Side-chain replacements in a minibinder for the Vtc4 SPX domain

The binder covers a long, mostly helical surface on the SPX domain of vacuolar transporter chaperone complex subunit 4 (Vtc4) from Saccharomyces cerevisiae. Nonpolar patches mingle there with charged and polar groups, and the 75-residue minibinder lays two helices along them.

Target sequence: MKFGEHLSKSLIRQYSYYYISYDDLKTELEDNLSKNNGQWTQELETDFLESLEIELDKVYTFCKVKHSEVFRRVKEVQEQVQHTVRLLDSNNPPTQLDFEILEEELSDIIADVHDLAKFSRLNYTGFQKIIKKHDKKTGFILKPVFQV

Starting binder: SRLEKVKKVIEEFIEVWKEALRRLEVAKEALKESGGPPPDIKVKKIDGIMKEIREQKKLDKEFLELLKTAIKERQ

The predicted pose of the binder on its target:
């Protein structure tokens, strides 16, 4: 199965707009090679690197939002656990419902961090594969520095 | 550069994940030291969150190394 098809079938629907645009990068690479008679120039390399960097920024800007949300919820749940434990010996101890609510939030955090890890893994694979395709098809390695 | 920006963001993620793990450890110890209802299922769920955070931190470290290599080779 082509990676672009794997990405489309495996993505988390709620995050769908923030995944690496793998097929767009692949198309940019292949179309620019075709239009230029199979010749990859420094100008095309600069354009492709800019496209790749824009995709990296998109993915990690979204990761920052999710990361901040998860951390806030971890901080809140830690504080809620400590508060609940303090009430155990009080005149108004926690109810069964209070513990059920806490357990549900813990389960929701597990699922959300799991989903963030799935998102991260799939994007990492996508970047690895497009870099490999770029190196194979262009003869450039992502090392433009040594031109004489 | 965008690569330097992303690298810095991932470095921040790693530090914040360390703090999240520390806070979850504090919550877990509070549950273990309590004299109330058996806390074992809540401790197991906290361990589950910590497991997922450790996996995400591992992925962030792997991607950080990919970026460091890419940045070094562009210089």
């Amino acid at each position: 199965m082509k990676f672009g098809e794997h990405l489309s079938k495996s993505l988390i629907r709620q995050y769908s707009y923030y995944y690496i645009s793998y097929d767009d990068l692949k198309t940019e690479l292949e179309d620019n090679l075709s239009k230029n008679n199979g010749q990859w120039t420094q100008e095309l390399e600069t354009d492709f690197l800019e496209s790749l960097e824009i995709e990296l920024d998109k993915v990690y800007t979204f990761c920052k939002v999710k990361h901040s949300e998860v951390f806030r919820r971890v901080k809140e749940v830690q504080e809620q656990v400590q508060h609940t434990v303090r009430l155990l010996d009080s005149n108004n101890p926690p109810t069964q419902l209070d513990f059920e609510i806490l357990e549900e939030e813990l389960s929701d955090i597990i699922a959300d961090v799991h989903d963030l890890a799935k998102f991260s893994r799939l994007n990492y694979t996508g970047f690895q594969k497009i870099i490999k395709k770029h190196d194979k098809k262009t003869g450039f390695i992502l090392k433009p520095v040594f031109q004489v | 550069s965008r690569l330097e920006k992303v690298k810095k963001v991932i470095e921040e993620f790693i530090e914040v994940w360390k703090e999240a793990l520390r806070r979850l450890e504090v919550a877990k110890e509070a549950l273990k030291e309590s004299g109330g209802p058996p806390p074992d299922i809540k401790v197991k769920k906290i361990d589950g969150i910590m497991k997922e955070i450790r996996e995400q931190k591992k992925l962030d470290k792997e991607f950080l190394e990919l970026l460091k290599t890419a940045i070094k080779e562009r210089q």

All structures and effects on binding described here come from computation, and none has been measured. Each design is compared with the parent sequence, meaning the best so far. Replacements always refer to the binder.

1. Binder F63 rests against target L56, Y60, Y124 and F127. What does F63Y do? Prediction: affinity is expected to stay about the same, and the parent sequence stands. The tyrosine hydrogen-bonds to the target backbone at S120 and Y124 but leaves L56 and F127, so polar gains may offset lost packing.

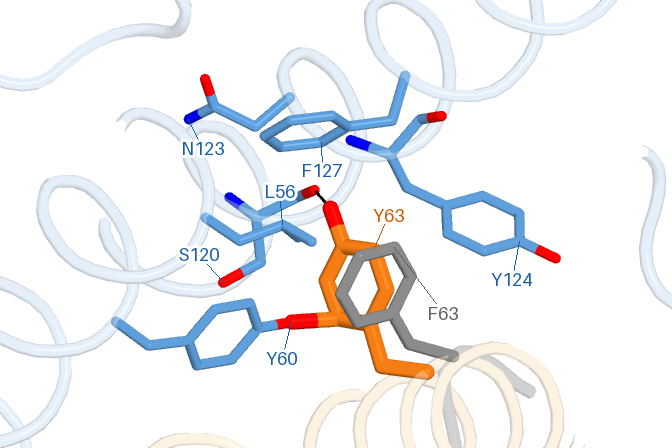
F63Y near target L56, Y60, S120, Y124 and F127, with the old side chain gray, the new one orange and target residues blue. The close-ups each come from a single predicted structure, whose polar contacts are dashed; only those that persist from model to model count as bonds in the text.

2. Binder R23 lies along target F71, K75 and Q78, hydrogen-bonding to Q78. How does R23S fare? Prediction: a large loss, so arginine stays. No reliable binding arrangement emerges; serine is probably too short to span this patch.

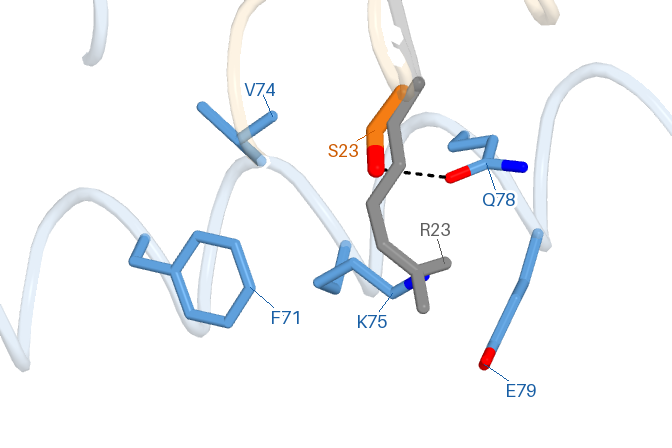
R23S beside target F71, K75 and Q78.

3. Binder F13 touches target Y60, C63, K64 and H67, binder A20 meets F71, and binder K42 contacts F99 and salt-bridges to E103. What follows from F13Q/A20Y/K42N? Prediction: the set is expected to reduce affinity greatly and is dropped. Each new side chain hydrogen-bonds to the target backbone, and Y20 presses against target V70, F71 and V74. Crowding there or the missing salt bridge could be responsible.

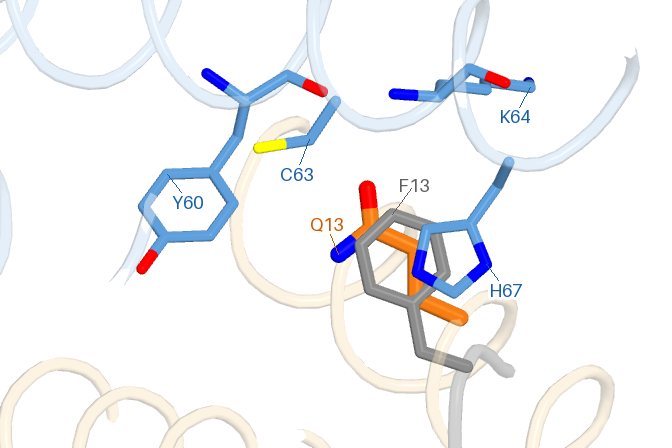
F13Q among target Y60, C63, K64 and H67.

4. Binder F13, V16 and W17 surround target H67, with W17 also reaching V70 and L116, while binder I49 meets L106, I109 and I110. What comes of F13S/V16S/W17S/I49V? Prediction: a gain, and this becomes the parent sequence. S13 stays against target H67, S17 hydrogen-bonds to it, S16 makes little contact, and V49 keeps the same nonpolar partners. Small polar groups may suit the histidine better than bulky rings, though no replacement is tested alone.

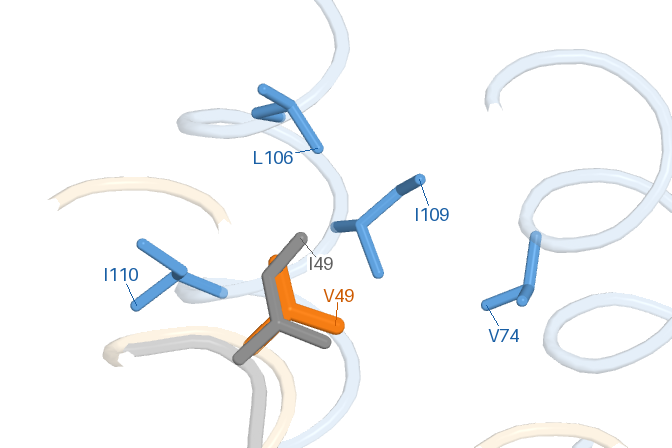
I49V facing target L106, I109 and I110.

5. Binder K45 touches target E103 and L106 and hydrogen-bonds to S107; binder T69 meets V145, and I71 has no stable partner. What is the effect of K45I/T69E/I71L? Prediction: harmful, so the parent sequence is retained. I45 packs in the same area without the hydrogen bond, E69 shifts to target Q147, and L71 remains unengaged. The changes at 45 or 69 might account for the loss.

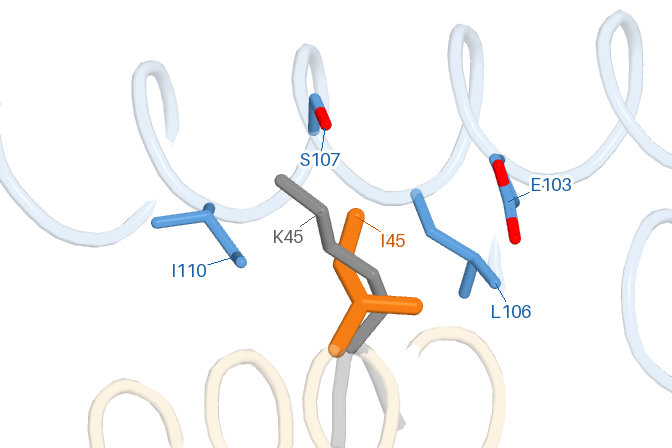
K45I near target E103, L106 and S107.

6. Binder A27 faces target Q78 and V81, and binder I53 meets V113. Binder K45 hydrogen-bonds to target S107, as Q56 does to S120 and the A117 backbone. What happens with A27M/K45Y/I53K/Q56F? Prediction: affinity is expected to fall sharply, and the set is discarded. The binder cannot be placed with confidence. Added bulk, lost hydrogen bonds and a charge beside valine are all plausible causes.

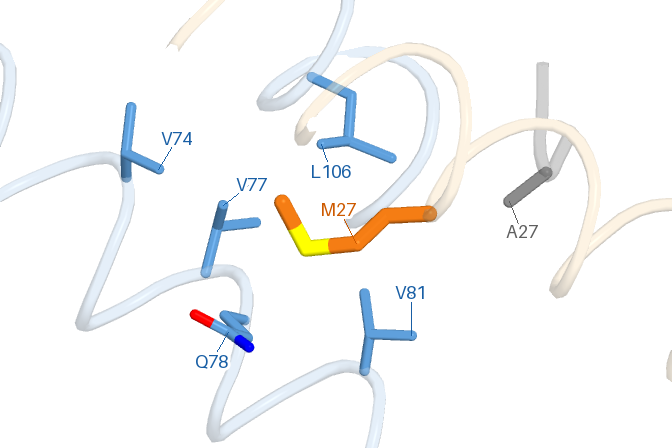
A27M near target Q78 and V81, with the old binder laid onto the new pose.

7. Binder R23 now touches target K75, hydrogen-bonds to Q78 and salt-bridges to E79. How does R23K compare? Prediction: harmless but no better, so it is not adopted. Lysine lies along target F71, K75 and Q78 without those polar bonds. Given the serine result, a long, positively charged side chain seems to matter more than arginine's particular tip.

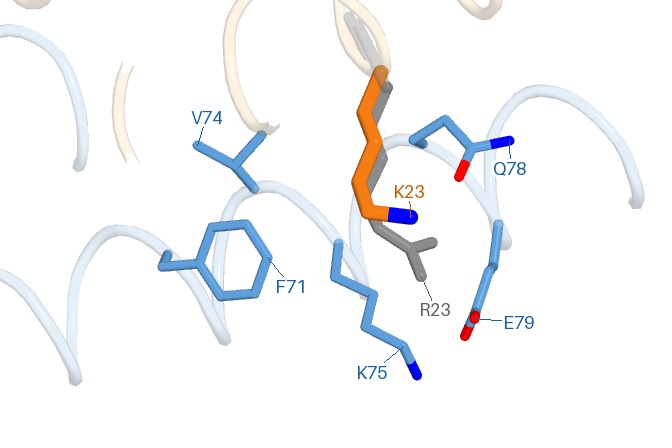
R23K alongside target F71, K75, Q78 and E79.

8. Binder A27 tucks its methyl group against target Q78 and V81. What does A27N do? Prediction: a large loss, and alanine is kept. Asparagine retains only V81, and nearby binder residues lose their packing against target F71, V74 and K75. A larger, polar group probably disturbs the close approach of the helices.

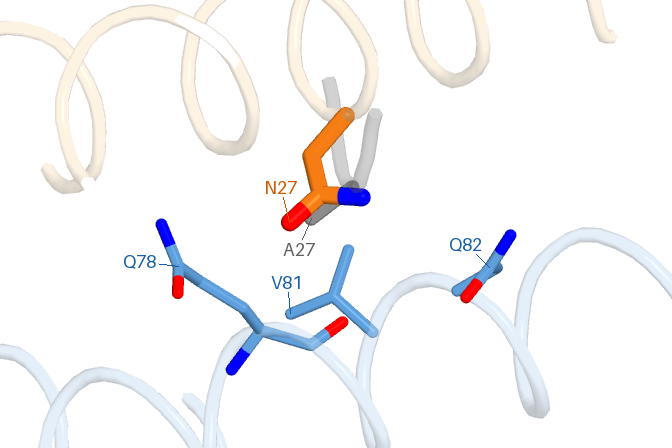
A27N beside target Q78, V81 and Q82.

9. Binder I10, E19 and T69 touch target Y60, F71 and V145 respectively, and binder E55 salt-bridges to R121. Where does I10N/E19M/E55Y/T69Q lead? Prediction: it is expected to reduce affinity and is set aside. N10 and Q69 only graze their partners, M19 has no lasting contact, and Y55 trades the salt bridge for packing on target A117. Several small losses may add up.

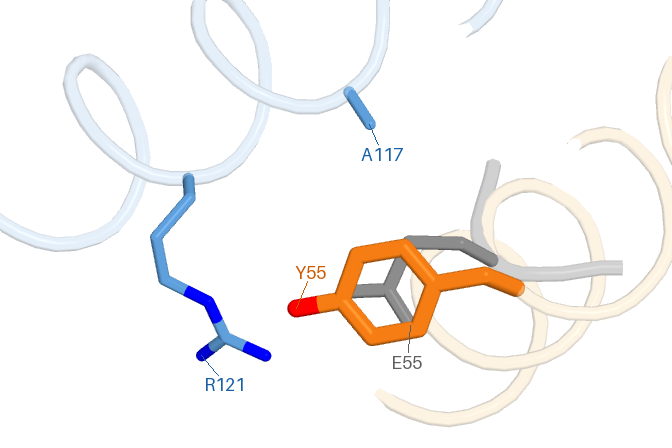
E55Y near target A117 and R121.

10. Binder R23 engages target K75, Q78 and E79, while binder G48 grazes I110, L67 meets L56, and R74 salt-bridges to E53. What about R23W/G48I/L67V/R74F? Prediction: harmful, leaving the parent sequence in place. W23 lies on target V74, K75 and Q78, I48 on I110 and F74 on K143, while V67 scarcely reaches L56. The new packing may not repay the loss of the arginines' salt bridges.

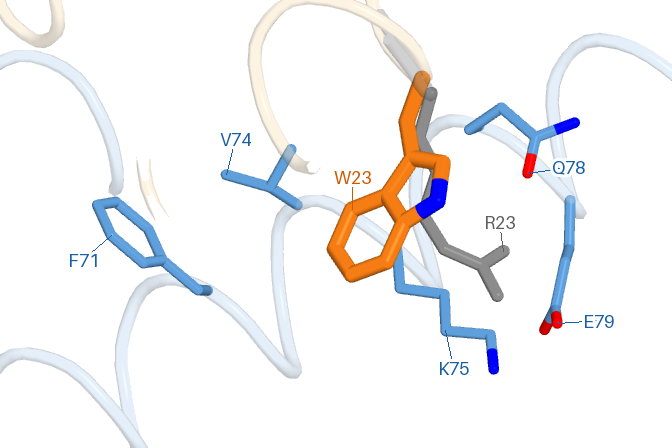
R23W near target V74, K75, Q78 and E79.

11. Binder L24, in the first helix, rests on target V74. How does L24W turn out? Prediction: strongly harmful, so leucine remains. Tryptophan also reaches target V77, Q78, V81, L106 and I109, yet binder E19 and A20 lose contacts. The ring may act as a wedge, so touching more residues need not mean a better fit.

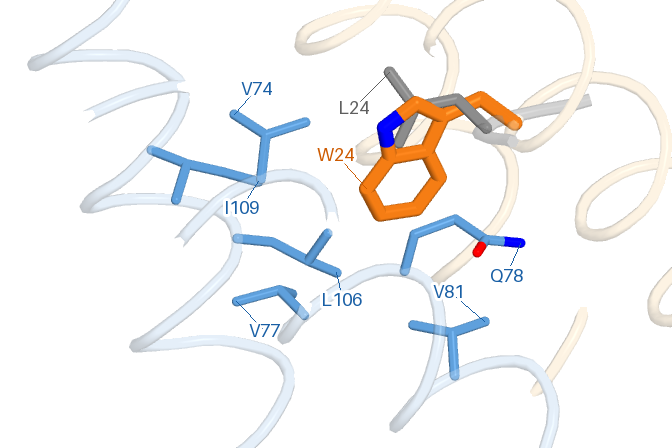
L24W among target V74, V77, Q78, V81, L106 and I109.

12. Binder L3, near the start of the first helix, leans on target E53. What does L3H bring? Prediction: a slight gain, carried forward in the new parent sequence. Histidine hydrogen-bonds to E53 and probably suits this acidic neighbor better than leucine does. Binder R74 loses its salt bridge to the same glutamate, which may limit the benefit.

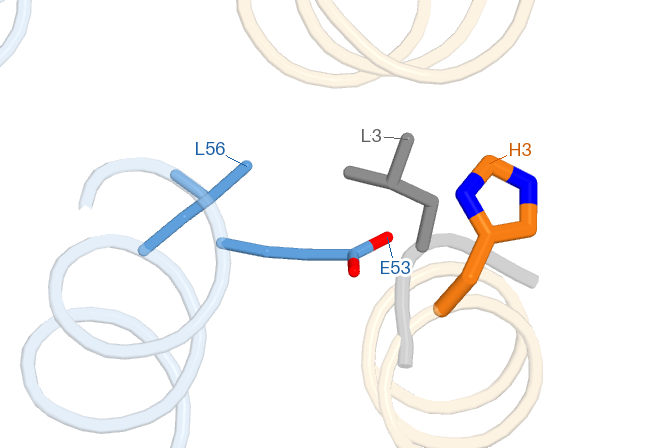
L3H beside target E53 and L56.

13. Binder A27 meets target Q78 and V81, E52 meets V113 and H114, L59 meets A117, S120 and R121, and Q75 meets L49. What results from A27Y/E52Q/L59K/Q75R? Prediction: a large loss, and none is kept. The binder sits differently, with Y27 on target V81 and L106, Q52 disengaged, K59 brushing Y124 and R75 paired with E53. Bulk at 27 is a reasonable suspect given A27N, but the other replacements may contribute.

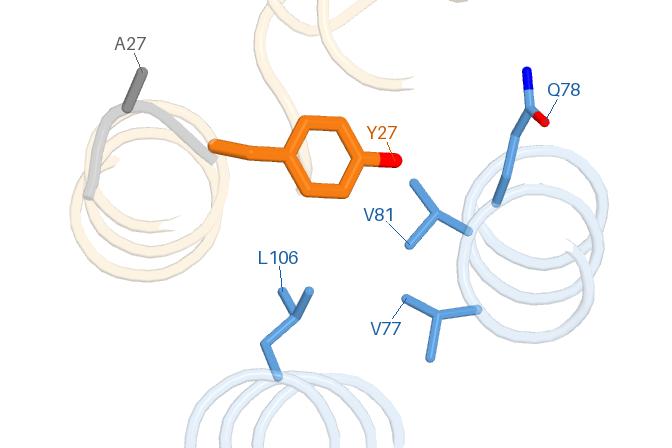
A27Y near target Q78, V81 and L106, with the old binder laid onto the new pose.

14. In the second helix, binder K42 touches target F99, L59 touches A117, S120 and R121, and E62 contacts Y124 and salt-bridges to R121. How does K42L/L59W/E62L fare? Prediction: it is expected to enhance affinity slightly and becomes the parent sequence. L42 spreads over target F99, L102 and E103, W59 extends to Y124, and L62 keeps Y124 without the salt bridge. Broader nonpolar packing may just outweigh the lost charge pair, though the individual shares are unknown.

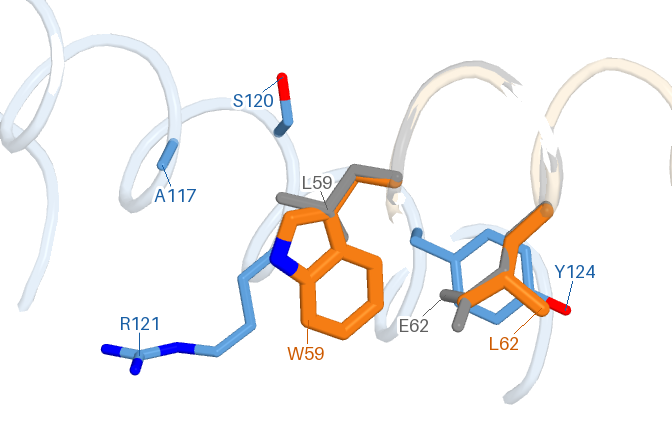
L59W/E62L near target A117, S120, R121 and Y124.

15. Binder K45, E52 and Q56 hydrogen-bond to target S107, H114 and S120 respectively, and binder I71 now touches L52, E53 and F127. What does K45I/E52K/Q56E/I71L do? Prediction: essentially no change, so the parent sequence stands. I45 loses its hydrogen bond, K52 keeps the one to target H114, E56 bonds to H67 instead, and L71 leaves F127. Polar partners seem exchangeable here, although opposing effects could cancel.

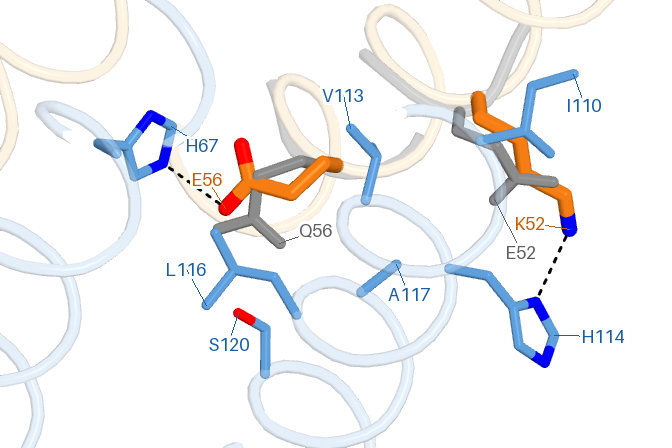
E52K/Q56E near target H67, V113, H114 and S120.

The best overall is design 14, which carries L3H/F13S/V16S/W17S/K42L/I49V/L59W/E62L. It shows a large predicted gain over the start, and its interface is confidently modelled.

Final binder: SRHEKVKKVIEESIESSKEALRRLEVAKEALKESGGPPPDILVKKIDGVMKEIREQKKWDKLFLELLKTAIKERQ

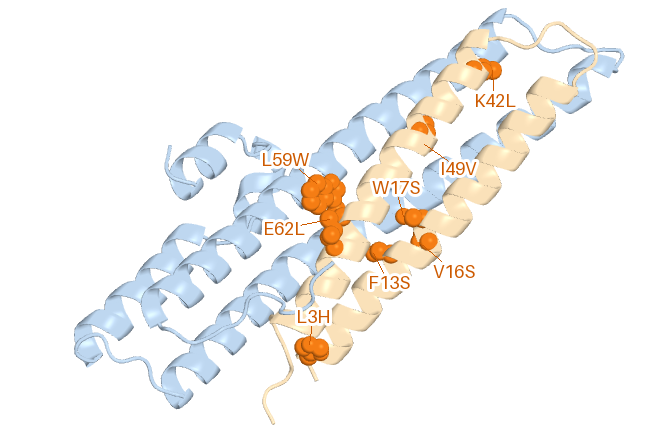
The final complex, with the target pale blue, the binder pale orange and side chains that differ from the start as orange spheres.

On the binder's first helix, the predictions favor a close fit to the target stretch from F71 to V81: a long basic residue at 23, leucine at 24 and alanine at 27. Serines at 13, 16 and 17, near target H67, are favored as a group together with V49. Histidine at 3 is slightly preferred beside target E53.

On the second helix, they favor nonpolar side chains at 42, 46 and 49 against target F99, L106 and I110, and at 59, 62 and 63 around target Y124, with either phenylalanine or tyrosine at 63. Between these patches, polar residues at 52 and 56 supply hydrogen bonds to target H114 and S120. The clearest things to avoid are shortening 23 to serine, enlarging 27 and placing tryptophan at 24. Sets that remove salt bridges also tend to bring predicted losses, though design 14 is an exception.